User: The target is a PepSY domain-containing protein from a Candidatus Competibacteraceae bacterium.

Target sequence: MKFFYSSLLGLLLCLGPSALWAQNAADIAADMARAETGGRVLSVQPSRQPNRPGFEVKVLLPNGTVQIRFYNPQ

Starting minibinder: SLEGLSDEDLLRVADIIYFLLKRSNMSNEDKIRILITLLNIARRKGSERAITAVAKFIVRVQRALEAEQNQ

Predicted starting complex, target first:
Amino acid sequence: MKFFYSSLLGLLLCLGPSALWAQNAADIAADMARAETGGRVLSVQPSRQPNRPGFEVKVLLPNGTVQIRFYNPQ
Amino acid sequence: SLEGLSDEDLLRVADIIYFLLKRSNMSNEDKIRILITLLNIARRKGSERAITAVAKFIVRVQRALEAEQNQ
């Protein structure tokens, strides 16, 4: 049992990011935005800034203000 | 397995993992990868408390990484 989990963890570390990460990464960015702001996620889209890989998350804050926040969960 | 843990036990494990990551010499990029794995476990359990806690840890590490890259 312990050896199985150790081998699985090691394999995950060796593989690095994959195509599965693209869908999961946007969801993680939304989770990060909600956790940081307490707000409502309106949209998640890839960063348009060429020097800043990641996601731009549009968040409706509890005070009614809309902000764009950046997260890179990769 | 971590997926069989109660909500409280998963939160305790997440706190321990974050504590150990902060004291390690691991890169901030690698710390985020480990925390993402933990976040995915929290999602599979449907534990909103654990999702929020681990997502906060990921934000903290990303802010530290950004500070490194802006220095």

Reply: All structures and binding outcomes here are computed predictions, not measurements.

User: After Leu39Asn + Glu66Asp, how well does this binder bind?

Reply: Less well, by prediction, than the starting design, which remains the reference. In binder helix 2, Leu39 rests against target Ile28, whereas Asn39 hydrogen-bonds to target Asp31. In helix 3, the shorter Asp66 loses Glu66's salt bridge to target Arg52. Either the lost hydrophobic contact or the lost charge pair could be responsible.

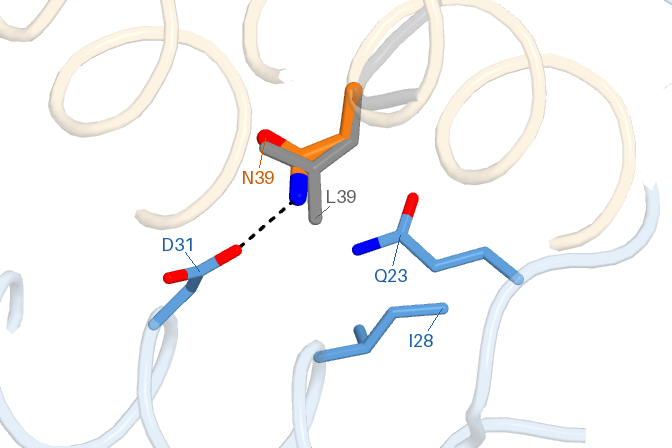
Leu39Asn near target Gln23, Ile28 and Asp31, with the old binder overlaid on the new pose, the old side chain gray, the new one orange and target residues blue. Dashes in these pictures mark polar contacts in a single prediction; the description keeps to bonds found in a majority of the models.

User: How does Ile32Leu change affinity for the target?

Reply: It lowers predicted affinity, so the reference stays. Ile32, in binder helix 2, grazes target Pro73, while leucine grazes target Gln74. Such faint contacts do not explain the drop.

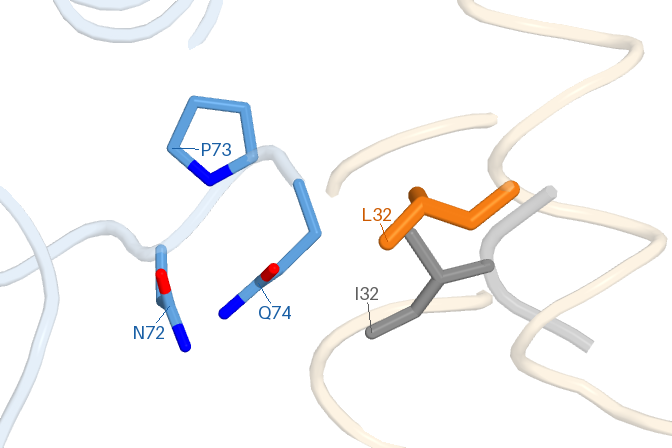
Ile32Leu beside target Asn72, Pro73 and Gln74.

User: Briefly, what is the binding consequence of Arg33Pro + Arg43Glu?

Reply: A large predicted decline, and neither mutation is kept. In binder helix 2, Arg33 has no stable target contact, but Arg43 hydrogen-bonds to target Asn24 and the Asp27 backbone and forms a salt bridge with Asp31. The variant cannot be placed reliably on the target. Glutamate may be repelled by those aspartates, and proline may disrupt the helix, but their effects cannot be separated.

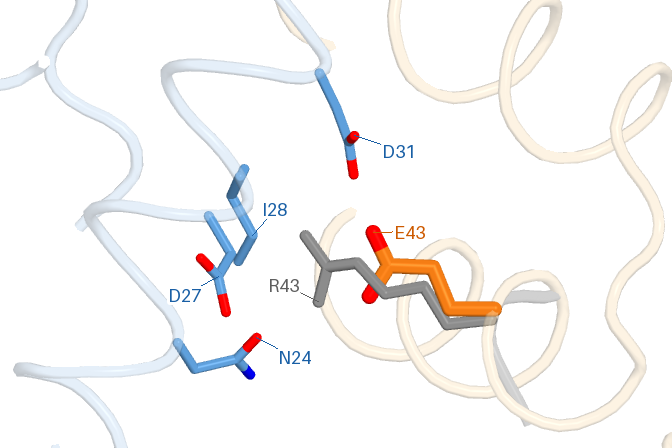
Arg43Glu, overlaid on the earlier design's pose, near target Asn24, Asp27, Ile28 and Asp31.

User: How well does the binder bind after Lys56Arg?

Reply: About as well as before, by prediction, so the reference stands. Both side chains lie against target Ala35 from binder helix 3, and both are long and positive, which may make them interchangeable. Elsewhere, binder Arg44 gains contact with target Ser18, and binder Arg43 loses its backbone hydrogen bond to target Asp27.

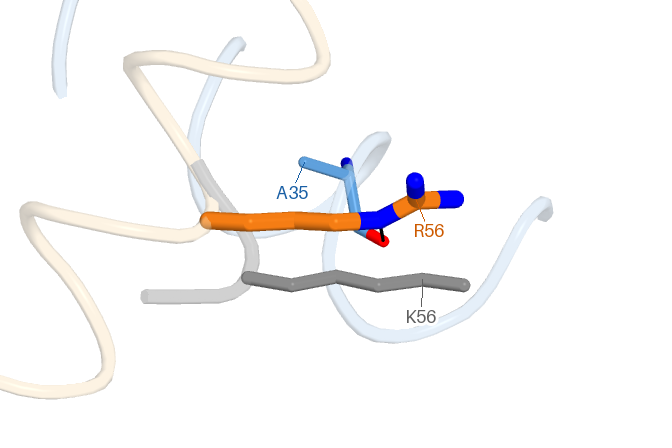
Lys56Arg beside target Ala35.

User: What does Asn28Tyr + Ile58Leu do to affinity?

Reply: It raises predicted affinity, and this design becomes the reference. Binder position 28, in helix 2, has no stable target contact with either side chain. Position 58, in helix 3, meets target Met32 with both. Binder Gln62 gains a hydrogen bond to the backbone of target Phe70. Leucine's different branching might help helix 3 settle, but neither mutation can be credited alone.

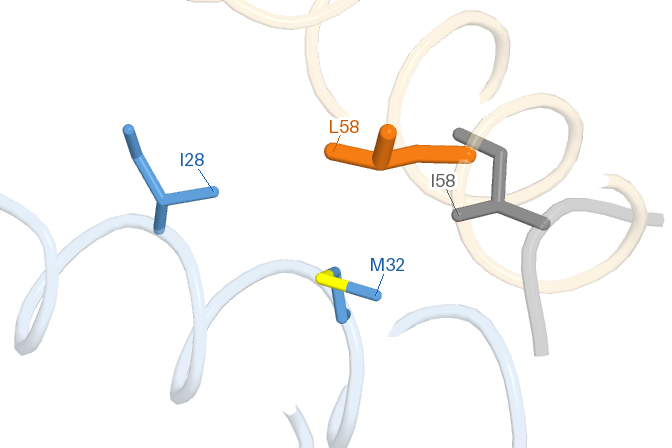
Ile58Leu near target Ile28 and Met32.

User: Sum up the binding consequence of Leu65His.

Reply: A predicted improvement, so His65 joins the reference. Neither residue at this helix 3 position holds a target contact, but the binder shifts. Its Tyr28 now hydrogen-bonds to the backbone of target Asn72, and its Ile32 settles against target Pro73 and Gln74, while its Gln62 leaves target Met32. The benefit seems indirect, and the contacts do not reveal why histidine causes the shift.

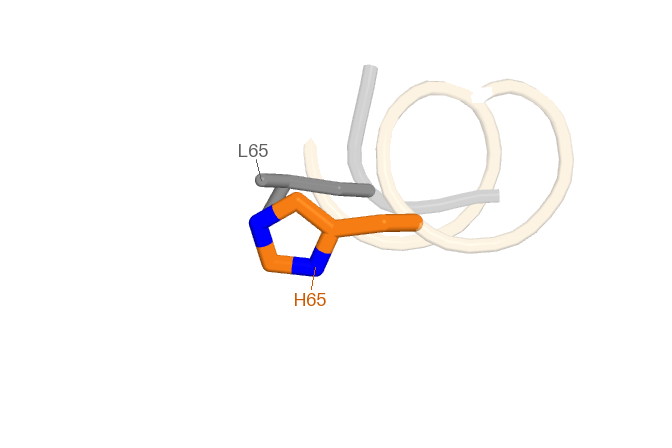
Leu65His, with no target residue close enough to draw.

User: After Ile34Asp + Arg43Tyr, how well does it bind?

Reply: It is expected to bind about as well as the reference, which is retained. In binder helix 2, Asp34 loses Ile34's contact with target Leu9. Tyr43 gives up arginine's salt bridge to target Asp31 and backbone bond to Asp27, but lies against target Ile28 and Asp31 and hydrogen-bonds to the latter. The pose moves, and binder Tyr28 loses its bond to target Asn72. Tyrosine's ring and hydroxyl may offset these losses.

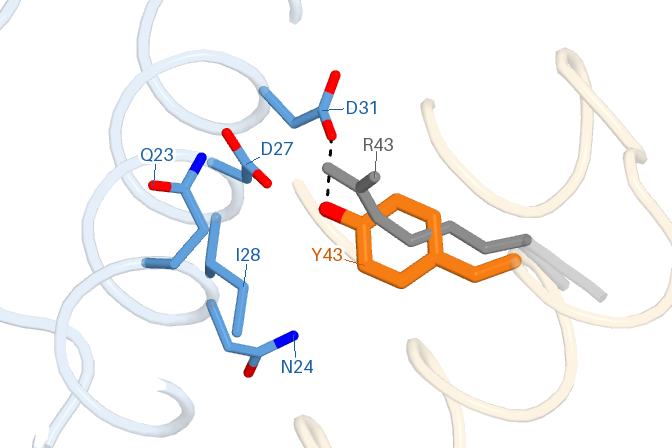
Arg43Tyr among target Gln23, Asn24, Asp27, Ile28 and Asp31.

User: How does Leu58Met change affinity?

Reply: It is predicted to raise it, and Met58 enters the reference. From binder helix 3, leucine reaches only target Met32, whereas methionine reaches target Ile28, Met32 and Pro73. Its longer, flexible chain probably fills this hydrophobic patch better, even though binder Ile36 loses touch with Pro73.

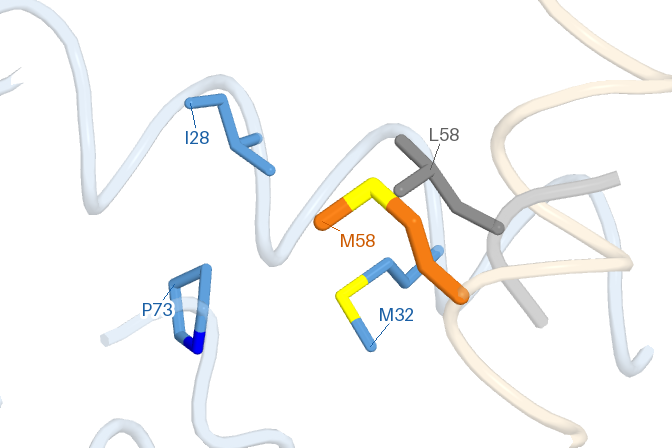
Leu58Met with target Ile28, Met32 and Pro73.

User: In short, what effect does Gly4Ala have on binding?

Reply: Essentially none is predicted, and the reference keeps glycine. Position 4 lies in a binder loop where neither residue engages the target, so the added methyl group probably has little to act on.

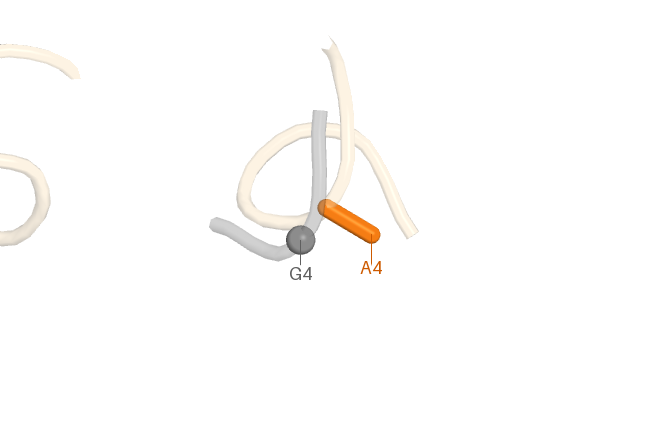
Gly4Ala, with no target residue near enough to show.

User: With Gly4Ala + Ile32Gln, how well does it bind?

Reply: About as well as before in the prediction, so neither is adopted. Binder Ala4 again makes no lasting contact. Gln32 keeps isoleucine's contact with target Gln74 but loses Pro73. Binder Tyr28 also comes to rest against Gln74, perhaps compensating.

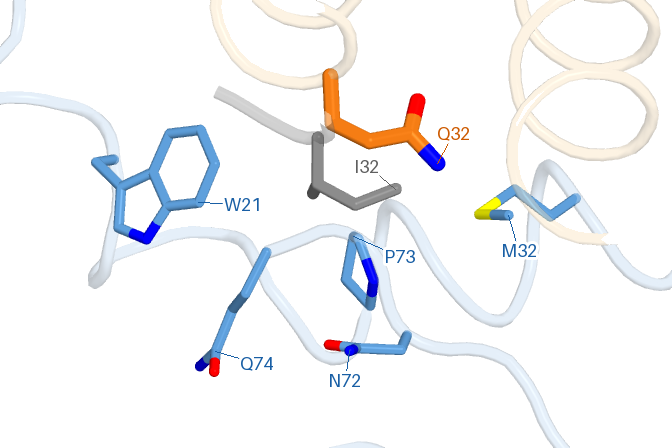
Ile32Gln near target Trp21, Met32, Asn72, Pro73 and Gln74.

User: What does Asn40Gly do to affinity?

Reply: It leaves predicted affinity about the same, and the reference holds. Asn40, in binder helix 2, has no stable target contact. With glycine there, the backbones of binder residues 40 and 36 hydrogen-bond to target Gln23, and binder Leu2 and Leu20 meet target Leu15 and Leu8, respectively. These contacts may be worth little, or glycine's tendency to loosen helices may cancel them.

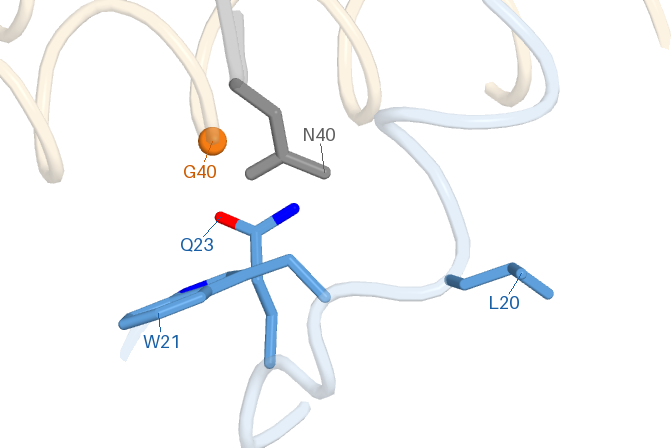
Asn40Gly near target Leu20, Trp21 and Gln23.

User: Briefly, what is the binding consequence of Ile32Gln alone?

Reply: Little or none is predicted, so Ile32 stays. Where isoleucine sits against target Pro73 and Gln74, glutamine only brushes these two and target Met32 and Asn72. Close hydrophobic packing here seems to contribute little.

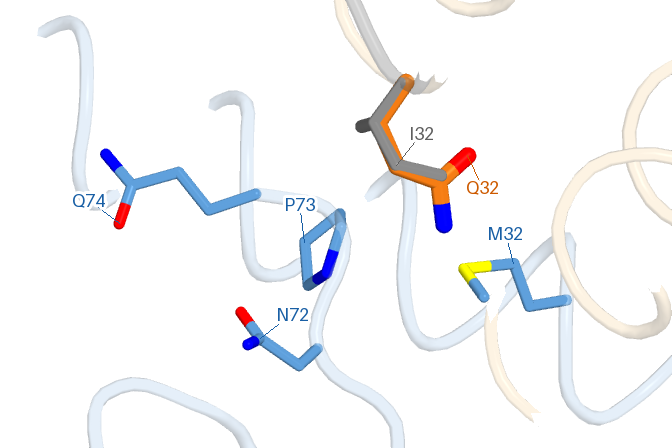
Ile32Gln beside target Met32, Asn72, Pro73 and Gln74.

User: After Gln62Lys, how well does the binder bind?

Reply: Far less well, by prediction, and the mutation is dropped. Gln62, in binder helix 3, hydrogen-bonds to the backbones of target Phe70 and Asn72 and lies against Tyr71 and Asn72. Lysine keeps only the packing against Asn72. The binder shifts, its Ile32 and Met58 lose target Pro73, and its Arg43 loses the bond to target Asp27. Glutamine's amide can both donate and accept hydrogen bonds, so it probably anchors this backbone in a way that lysine, a charged donor, cannot.

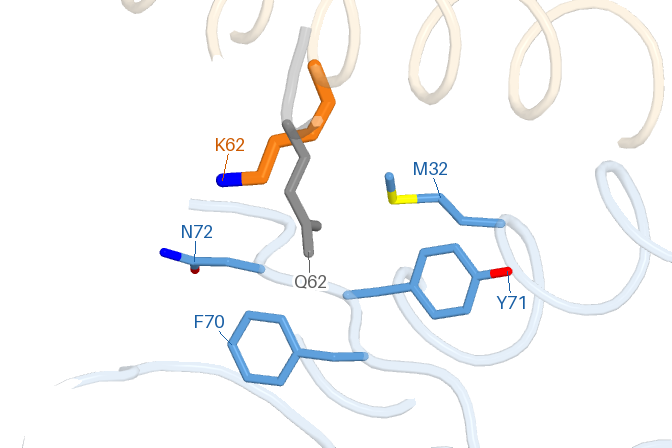
Gln62Lys with target Met32, Phe70, Tyr71 and Asn72.

User: How does Asn25Ser + Lys56Arg change affinity?

Reply: Computed affinity hardly moves, and the reference is unchanged. Binder position 25 is in a loop, without a stable target contact either way, and Arg56 rests on target Ala35 as lysine does. Both mutations are conservative, which fits the outcome.

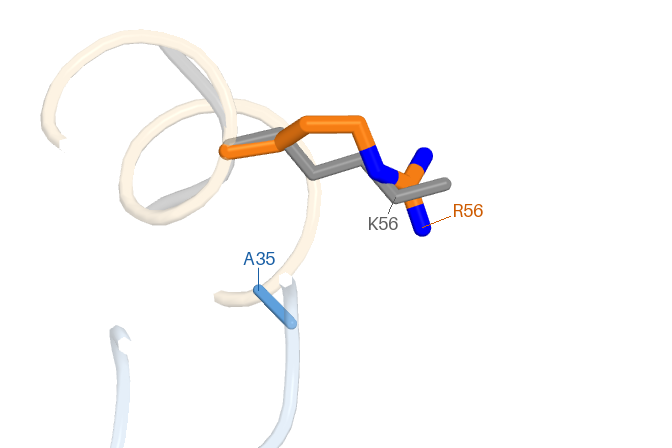
Lys56Arg next to target Ala35.

User: Sum up the effect of Lys56Arg alone on the current reference.

Reply: No appreciable change in predicted binding, so Lys56 stays. Arginine now only skims target Ala35, where lysine sits more closely, suggesting that the exact fit matters little.

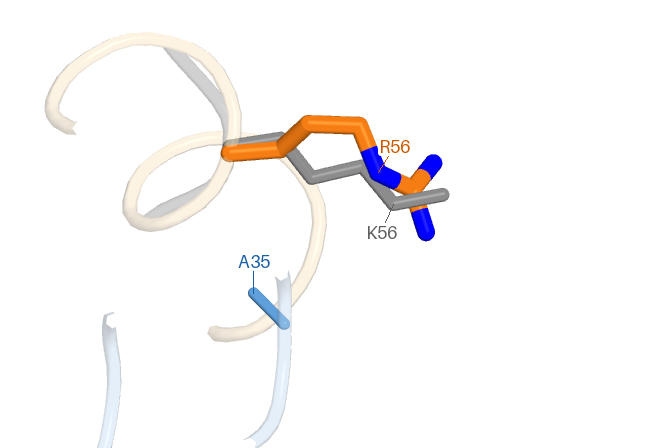
Lys56Arg near target Ala35.

User: What does Ile32Met do to affinity?

Reply: It leaves predicted affinity about level and is not adopted. The binder's new methionine keeps isoleucine's contacts with target Pro73 and Gln74 and adds target Met32. Binder Met58 and Val59 already cover that residue, which may be why the extra reach brings no clear gain.

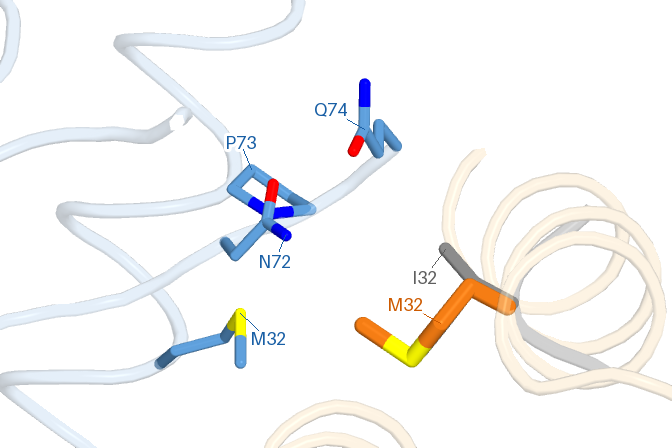
Binder Ile32Met beside target Met32, Asn72, Pro73 and Gln74.

User: Which design is best overall?

Reply: The one carrying Asn28Tyr + Ile58Met + Leu65His. It is predicted to bind far better than the starting design, with a confidently modelled interface.

Final sequence: SLEGLSDEDLLRVADIIYFLLKRSNMSYEDKIRILITLLNIARRKGSERAITAVAKFMVRVQRAHEAEQNQ

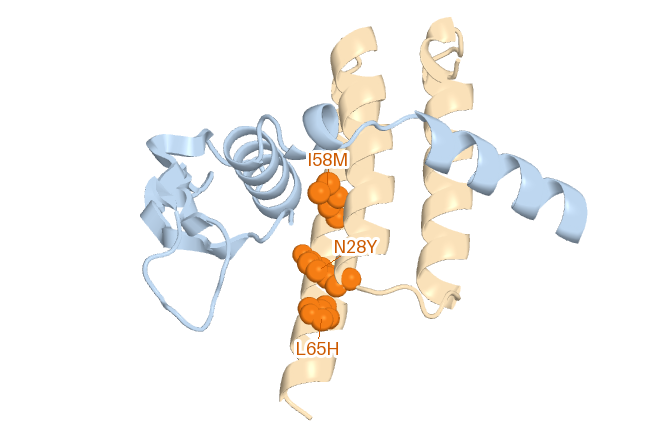
The final complex, with the target pale blue, the binder pale orange and side chains that differ from the start as orange spheres.

User: What does this target want from a binder?

Reply: The predictions favor a hydrophobic center with polar anchors around it. At binder position 58, methionine spans target Ile28, Met32 and Pro73 and outperforms leucine. Binder Ile36 and Leu39 also cover target Ile28, while binder Val59 meets target Met32, Glu36 and Tyr71. The clearest polar requirement is binder Gln62, whose amide bonds to the backbone of target Phe70 and Asn72.

Binder Arg43, Arg63 and Glu66 pair with target Asp31, Glu36 and Arg52, respectively, although tyrosine at 43 is tolerated alongside Ile34Asp. Binder His65 is favored, apparently indirectly, and Tyr28 bonds to target Asn72, though its own contribution is not isolated. The mutations at binder positions 4, 25, 32, 40 and 56 bring no gain.

The predictions disfavor lysine at 62 and, in the starting design, leucine at 32. With less certainty, because these mutations come in pairs, they also argue against a polar residue at 39, a shorter acid at 66, proline within helix 2, and a negative charge at 43 facing the target's aspartates.